Engineer: The target is a STAS/SEC14 domain-containing protein from Desulfobulbales: MDVRFDIDKEHKIITGVVSGALHRDVLLNMLAQLRIISSNNTGYNLLFDLRQTSLKSSQMHMYQVIDVLSSIVDLKEQLGDKIAHVAPDSEDRVEHALKIGALANIRGLNYEVFTDRDLAWKWLRE

The starting binder is an antibody Fv: VH: EVQLVESGGGLVQPGGSLRLSCATSGFTDSVFSMSWVRQAPGKGLVWIGEVKSRSGKTNYTPSLKDQFTISRDNAKNTLYLQMNSLRAEDTAVYYCTRESYDRRGGGILAFVYWGQGTLVTVSS VL: DIQMTQSPSSLSASVGDRVTITCRASQDIIIFLNWYQQKPGKAPKLLIYYAFKLQSGVPSRFSGSGSGTDFTFTISSLQPEDIATYYCQQNLANPITFGQGTKLEIK

Folding the sequences together gives this model.
Amino acid sequence: MDVRFDIDKEHKIITGVVSGALHRDVLLNMLAQLRIISSNNTGYNLLFDLRQTSLKSSQMHMYQVIDVLSSIVDLKEQLGDKIAHVAPDSEDRVEHALKIGALANIRGLNYEVFTDRDLAWKWLRE
Amino acid sequence: EVQLVESGGGLVQPGGSLRLSCATSGFTDSVFSMSWVRQAPGKGLVWIGEVKSRSGKTNYTPSLKDQFTISRDNAKNTLYLQMNSLRAEDTAVYYCTRESYDRRGGGILAFVYWGQGTLVTVSS
Amino acid sequence: DIQMTQSPSSLSASVGDRVTITCRASQDIIIFLNWYQQKPGKAPKLLIYYAFKLQSGVPSRFSGSGSGTDFTFTISSLQPEDIATYYCQQNLANPITFGQGTKLEIK
Repeated sequence: MDVRFDIDKEHKIITGVVSGALHRDVLLNMLAQLRIISSNNTGYNLLFDLRQTSLKSSQMHMYQVIDVLSSIVDLKEQLGDKIAHVAPDSEDRVEHALKIGALANIRGLNYEVFTDRDLAWKWLRE
Repeated sequence: EVQLVESGGGLVQPGGSLRLSCATSGFTDSVFSMSWVRQAPGKGLVWIGEVKSRSGKTNYTPSLKDQFTISRDNAKNTLYLQMNSLRAEDTAVYYCTRESYDRRGGGILAFVYWGQGTLVTVSS
Repeated sequence: DIQMTQSPSSLSASVGDRVTITCRASQDIIIFLNWYQQKPGKAPKLLIYYAFKLQSGVPSRFSGSGSGTDFTFTISSLQPEDIATYYCQQNLANPITFGQGTKLEIK
């Protein structure tokens, strides 16, 4: 499992690129890094690129996502207005990502799901 | 315009088989799932199962799994329901339906699009 | 499997009445509950998704609320064209399941 952050100061976008199998501990570690990065680059929009990740679908994954979303909500004051989630282009992964987006929106996050990174980048710059 | 049109319904004897079709048109996305839902006369809606458009993976209501097979012909944009060993309790209107993936790379996890339904009657 | 139980099974109300239908899930489904209207001889029509979000083109007199296991569907002022059967449906987990339906009639 790998997480890499790229910072685009021109467009004020923080990109998190994740690879490998997703599980709770990796996501929490990514958010700990994001807390530091977003404190040093306040007001930046987020792009999560998850296209190189794998996930087994289950109800337990949604339960774990709720905890992760709480951590993102805690960072809201350091972040820009938009969060883009770029999912792998498969039915199960898009469905899972759409459930995440619905939960994020209820918690007040402007969270949108894409399967095309260029469309996500365009949306973040609008 | 998005359209779903079921066909292939009719009268069939107990123990018989029937294949239903659902012609689809007007969809622009390549990642979706489609479902069959049935409704016996005067009864509620029962989800039969689904097929994923790209992977071809299927999921079924467990009690119906041995009797029904869902498939898709991507070249013809057609969803199929193969029904076997039919019994009187399989008499129903059969709907095809799908979720929406039209929100600019997102979608709605609900059955937004429905066909008109096709009636299957299982009777001697 | 997640069982969905609607209450009541049927009801009659007058034009202008507030109508409430409930749906109970056998397991926590968070907000992943949808409501459909079905008029006689027609396919179901989506009204509300994710417990409370109104589908495009649906009149504002329709609303939904709830989370977890207990959900409510409300028509704020019943109209003659609202005669239908109403279904809840969970979309958290396979198999997808519907409530048994609530038949609504006008007095």

How does it sit?

Analyst: H: and L: mark the heavy and light chains, each numbered sequentially, and unprefixed residues are the target's. CDR-H2 faces the acidic D89, E91, D92 and E95. CDR-H3 lies along a helix at V94, L98 and K99, and the light chain continues over K99, A102, L103 and I106. All structures and binding effects here are computed and would need confirming by experiment.

Engineer: The first candidate combines H:R54K and H:G105N. The arginine bonds with D89 and E91, and the glycine grazes V113 and T115. Do they help or hurt?

Analyst: Neither, by prediction, so the starting design stays. Lysine keeps the D89 salt bridge and both hydrogen bonds, while asparagine only brushes E112. The H:K52 bridge to D92 and the L:N91 bond to K99 drop out without evident net cost.

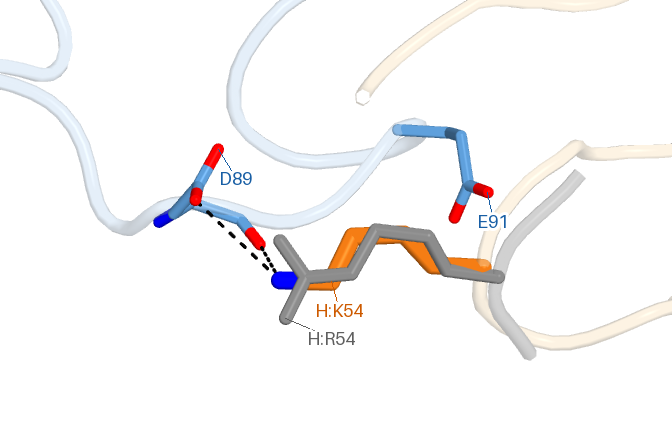
H:R54K beside D89 and E91, with the old side chain gray, the new one orange and target residues blue. These views use one predicted model apiece and draw its polar contacts as dashes; some don't hold up in repeat predictions, and the text doesn't count them.

Engineer: L:A93 has no lasting target contact. Does L:A93V improve or worsen binding?

Analyst: Neither; the prediction looks neutral, and alanine stays. Valine finds no steady partner either.

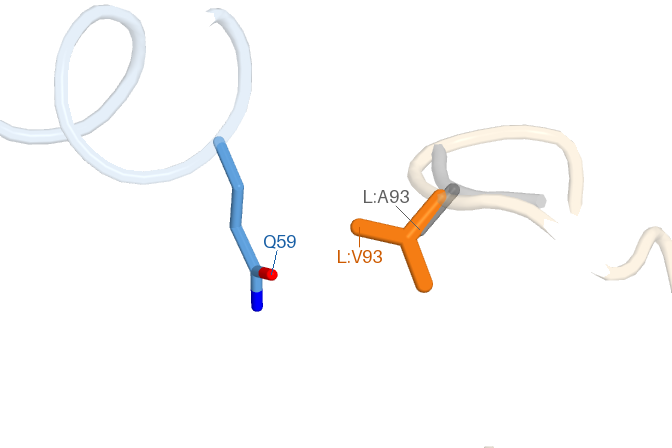
L:A93V with target Q59.

Engineer: H:K57 forms a salt bridge with D92. Would H:K57V tighten or loosen the grip?

Analyst: Likely neither, as modelled, so it is not kept. Valine loses the contact, suggesting this bridge contributes little.

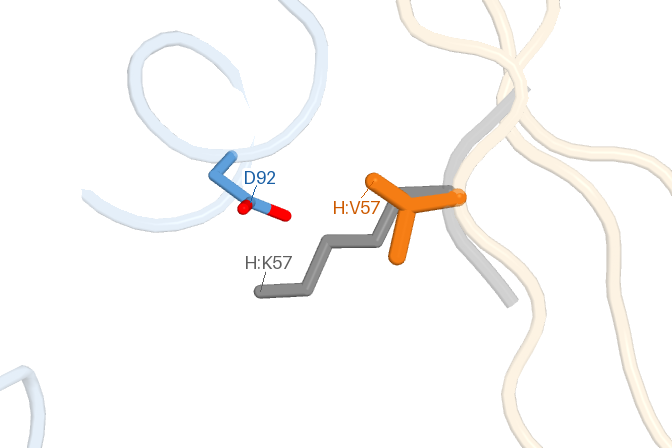
H:K57V with target D92.

Engineer: L:F52 rests against I106. How does L:F52Y fare?

Analyst: About equally in the predictions, and phenylalanine stays. Either ring covers I106, and the H:K52 bridge to D92 again disappears without apparent cost.

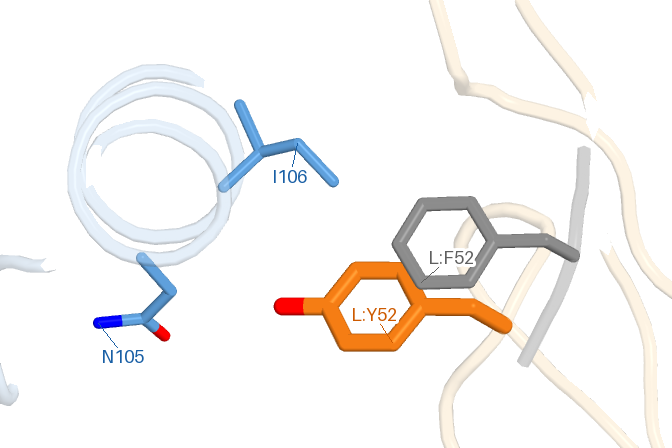
L:F52Y with target N105 and I106.

Engineer: L:I30 just brushes M62 and L103. Is L:I30L a gain or a loss?

Analyst: A predicted gain, making this the best design so far. Leucine settles against M62, Y63 and L103, and elsewhere H:R103 gains a salt bridge to D116. Branching farther from the backbone probably lets leucine fill this hydrophobic patch better.

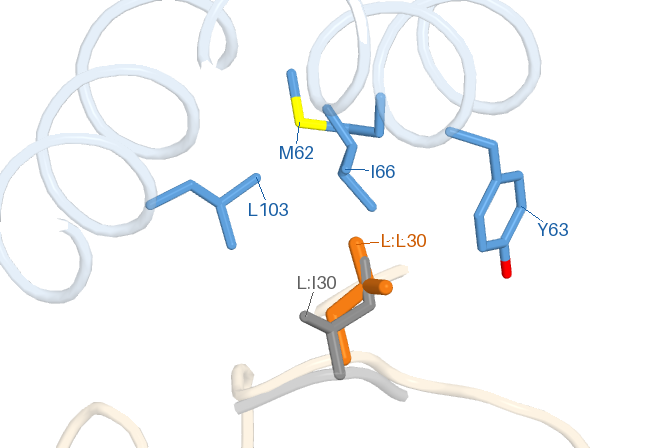
L:I30L with target M62, Y63, I66 and L103.

Engineer: H:K52 lies against E91 and bridges to D92 and E95. Which way does affinity move with H:K52Y?

Analyst: Upward, as computed, and the edit carries forward. Tyrosine covers E91 and D92 and hydrogen bonds to E95. H:R54 and H:S55 add contacts with E91, while H:R103 trades D116 for a bond to T115. Even among acids, a well-fitted ring with a hydroxyl may offer more than flexible salt bridges.

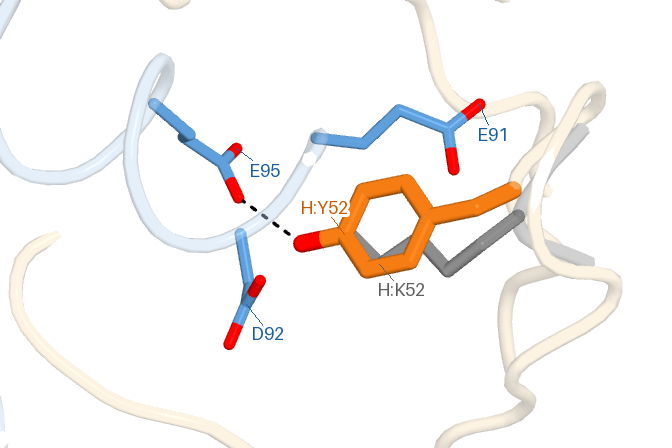
H:K52Y with target E91, D92 and E95.

Engineer: H:Y52S replaces that tyrosine, and L:F52V replaces the ring on I106. Together, do they help or hurt?

Analyst: They hurt predicted binding, so both rings stay. Serine keeps only the E91 contact, and valine scarcely reaches I106. Lost packing is a plausible cause, though the two effects cannot be separated.

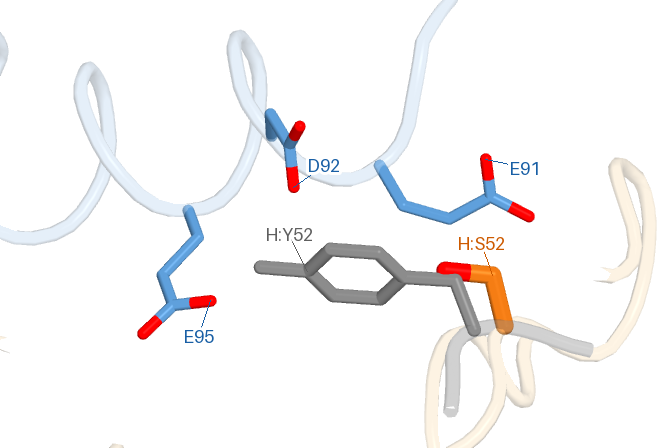
H:Y52S with target E91, D92 and E95.

Engineer: H:R54 holds D89 by a salt bridge and a hydrogen bond, and also contacts E91. Does H:R54Y improve or worsen binding?

Analyst: It worsens it in the model, and arginine stays. Tyrosine keeps the E91 contacts but loses both links to D89. Since lysine preserves those links in the earlier neutral pair, positive charge seems useful here.

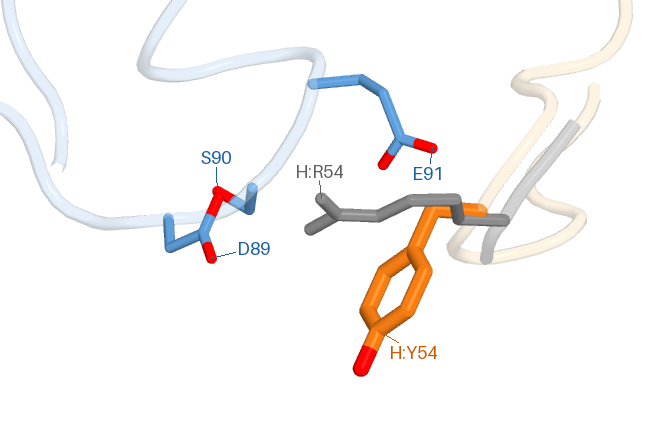
H:R54Y with target D89, S90 and E91.

Engineer: H:S55 hydrogen bonds to E91 through both backbone and side chain. Would H:S55K tighten or loosen the grip?

Analyst: It is predicted to loosen it greatly, so serine stays. Lysine loses both bonds and only skims E91. A small hydroxyl probably cradles the carboxylate in a way that a long chain cannot, despite its complementary charge.

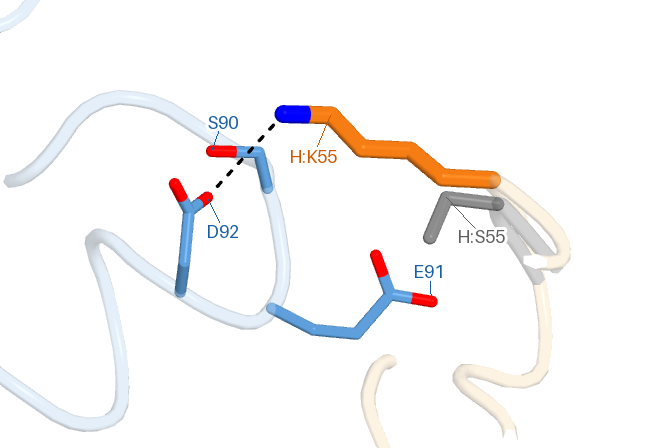
H:S55K with target S90, E91 and D92.

Engineer: L:Y50 leans on A102. L:L92 sits against Q59, M62 and Y63, its backbone bonded to K99. How does L:Y50G with L:L92T fare against the best design so far?

Analyst: Far worse, by prediction, and neither is kept. Glycine makes no steady contact, and threonine retains only the backbone bond. H:Y52 and H:S55 also lose their hydrogen bonds. Removing light-chain packing may unsettle the whole interface, but either edit could be responsible.

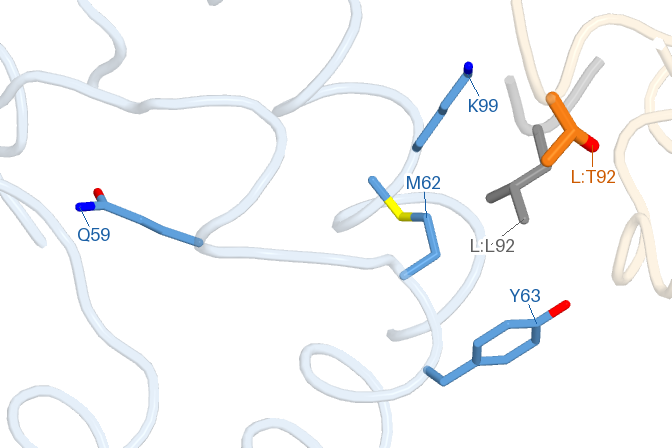
L:L92T with target Q59, M62, Y63 and K99.

Engineer: H:Y101 now lies against E95 and L98 and hydrogen bonds to E95. Is H:Y101D a gain or a loss?

Analyst: Seemingly a wash in the model, so tyrosine stays. Aspartate has no stable contact, but H:F32 takes up packing against E95 and L98, which may compensate.

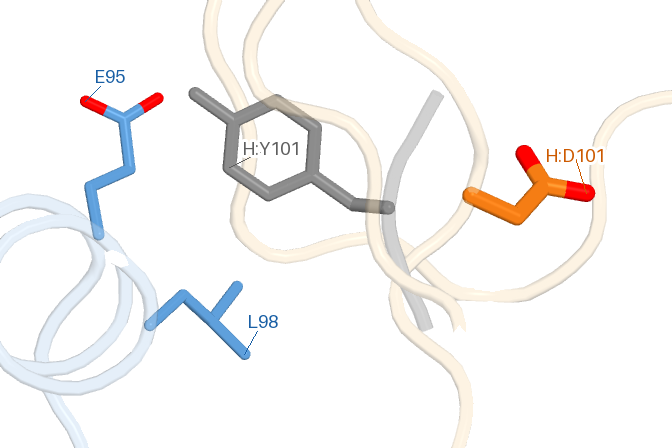
H:Y101D with target E95 and L98.

Engineer: H:L109 contacts E95, L98 and K99. Which way does affinity move with H:L109S?

Analyst: Predicted affinity stays put, and leucine remains. Serine merely grazes K99, and L:L92 loses its bond to that residue. An unfavorable approach between H:E50 and E95 also disappears, but the contacts do not clearly explain the tolerance.

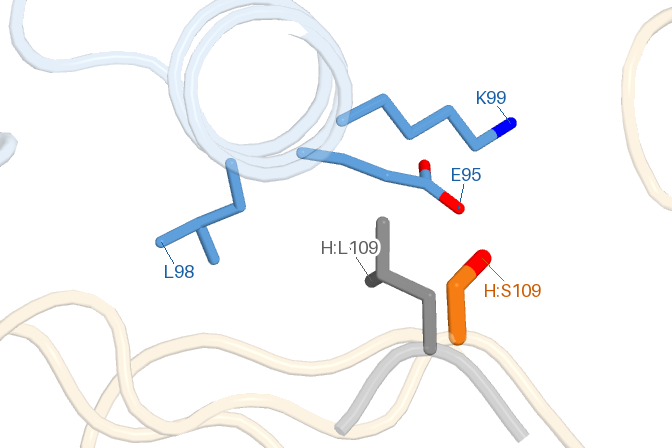
H:L109S with target E95, L98 and K99.

Engineer: In the best design so far, H:F32 hardly reaches E91, while L:D28 rests on Y63 and bonds to it through the backbone. Do H:F32L and L:D28I help or hurt?

Analyst: They help predicted binding, and both carry forward. Leucine fits against E91, V94 and E95, and isoleucine keeps both Y63 contacts, though H:V31 lets go of E91 and H:R103 of T115. Leucine may fit the helix better, and isoleucine may suit an aromatic neighbor, but neither edit can be credited alone.

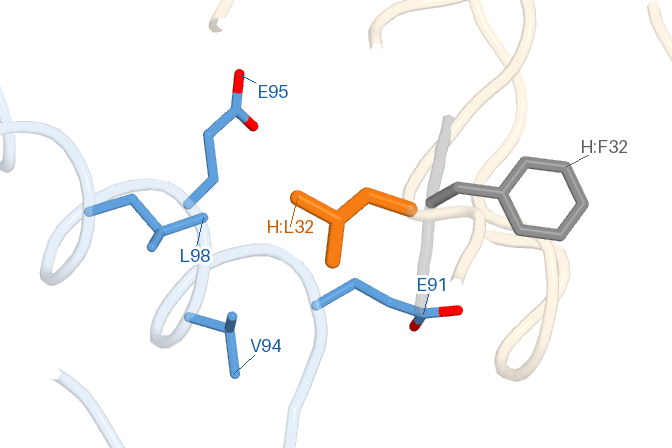
H:F32L with target E91, V94, E95 and L98.

Engineer: H:A110 has no steady contact, and L:N91 bonds to K99 through its backbone. Do H:A110I and L:N91T improve or worsen binding?

Analyst: Neither; the pair is computed as neutral and is not kept. Isoleucine stays off the target, and threonine preserves the bond, presumably because it needs no particular side-chain group.

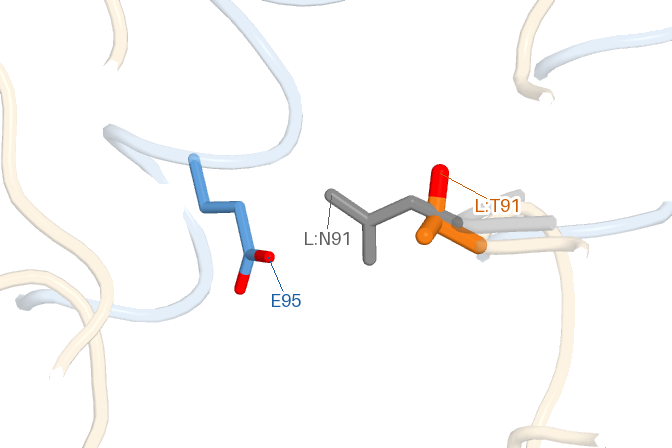
L:N91T with target E95.

Engineer: H:Y52D replaces the ring contacting E91, D92 and E95, and L:N91Q changes that same partner of K99. Would they tighten or loosen the grip?

Analyst: Loosen it sharply, as modelled, so both are dropped. Aspartate puts negative charge against E91, glutamine loses the K99 bond, and H:R54 loses its hold on E91. Repulsion is a likely contributor, though glutamine may share the blame.

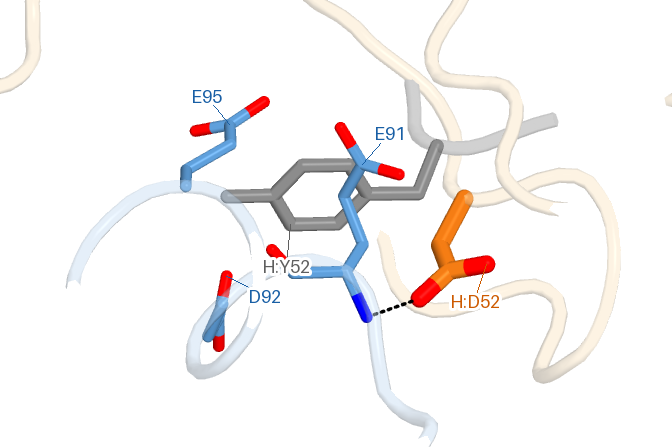
H:Y52D with target E91, D92 and E95.

Engineer: How does H:Y52R fare, replacing that tyrosine among the same acids?

Analyst: Far worse in the predictions, and tyrosine stays. Arginine touches E91 and bridges to D92 and E95, like the original lysine, while H:Y101 loses L98 and L:Q27 loses its bond to Q59. Shape appears to matter more here than opposite charge.

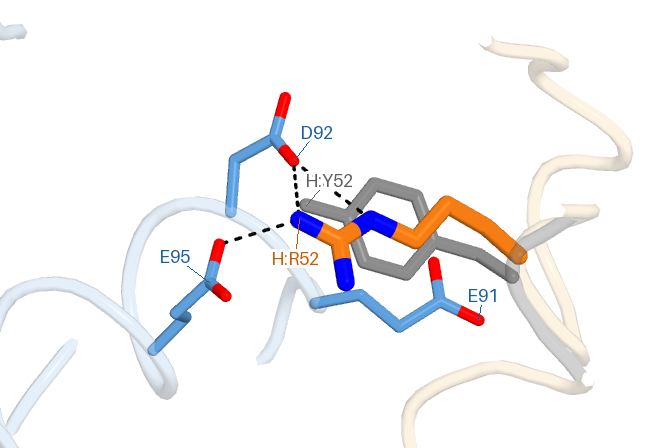
H:Y52R with target E91, D92 and E95.

Engineer: H:I108 has no lasting target contact. Is H:I108T a gain or a loss?

Analyst: A predicted wash, so isoleucine stays. Threonine does not engage the target either, which probably explains it.

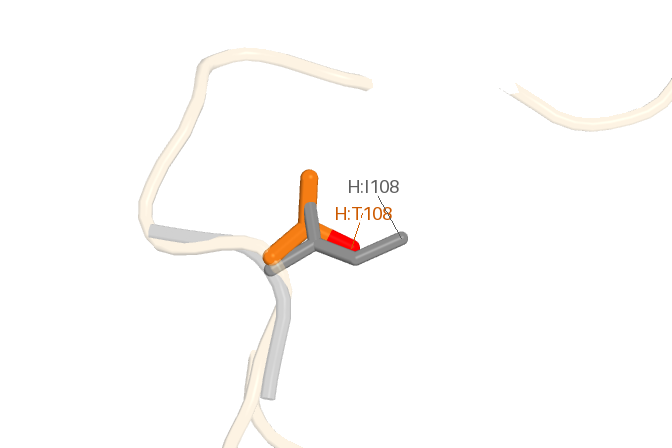
H:I108T, with no target residue near enough to draw.

Engineer: Which design is best overall?

Analyst: The one carrying L:I30L, H:K52Y, H:F32L and L:D28I. It is predicted to bind far better than the start, with a confidently modelled interface: VH: EVQLVESGGGLVQPGGSLRLSCATSGFTDSVLSMSWVRQAPGKGLVWIGEVYSRSGKTNYTPSLKDQFTISRDNAKNTLYLQMNSLRAEDTAVYYCTRESYDRRGGGILAFVYWGQGTLVTVSS VL: DIQMTQSPSSLSASVGDRVTITCRASQIILIFLNWYQQKPGKAPKLLIYYAFKLQSGVPSRFSGSGSGTDFTFTISSLQPEDIATYYCQQNLANPITFGQGTKLEIK

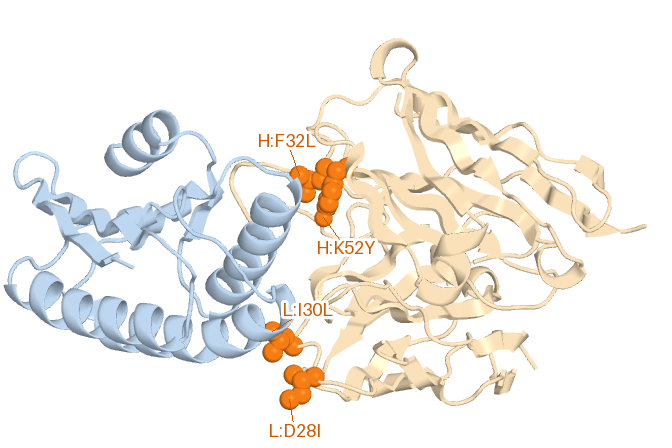
The final complex, with the target pale blue, the binder pale orange and the changed side chains as orange spheres.

Engineer: What does this target want from a binder?

Analyst: At the acidic patch, the predictions favor a specific side chain for each position: tyrosine at H:52 across E91, D92 and E95, a positive residue at H:54 for D89, and serine at H:55 for E91.

On the hydrophobic side, they favor leucine at L:30 against M62, Y63, I66 and L103. L:I31, L:F32, L:Y50, L:L92 and an aromatic ring at L:52 extend that packing, while the backbones of L:N91 and L:L92 hold K99. Leucine at H:32 and isoleucine at L:28 are favored as a pair. The edits at H:57, H:101, H:108, H:109 and L:93 make little predicted difference.

The predictions argue against placing positive charge at H:52 or H:55 merely because the target is acidic, and against giving it up at H:54. On the evidence of paired edits only, they also discourage serine or aspartate at H:52, glutamine at L:91, and smaller side chains at L:50, L:52 and L:92.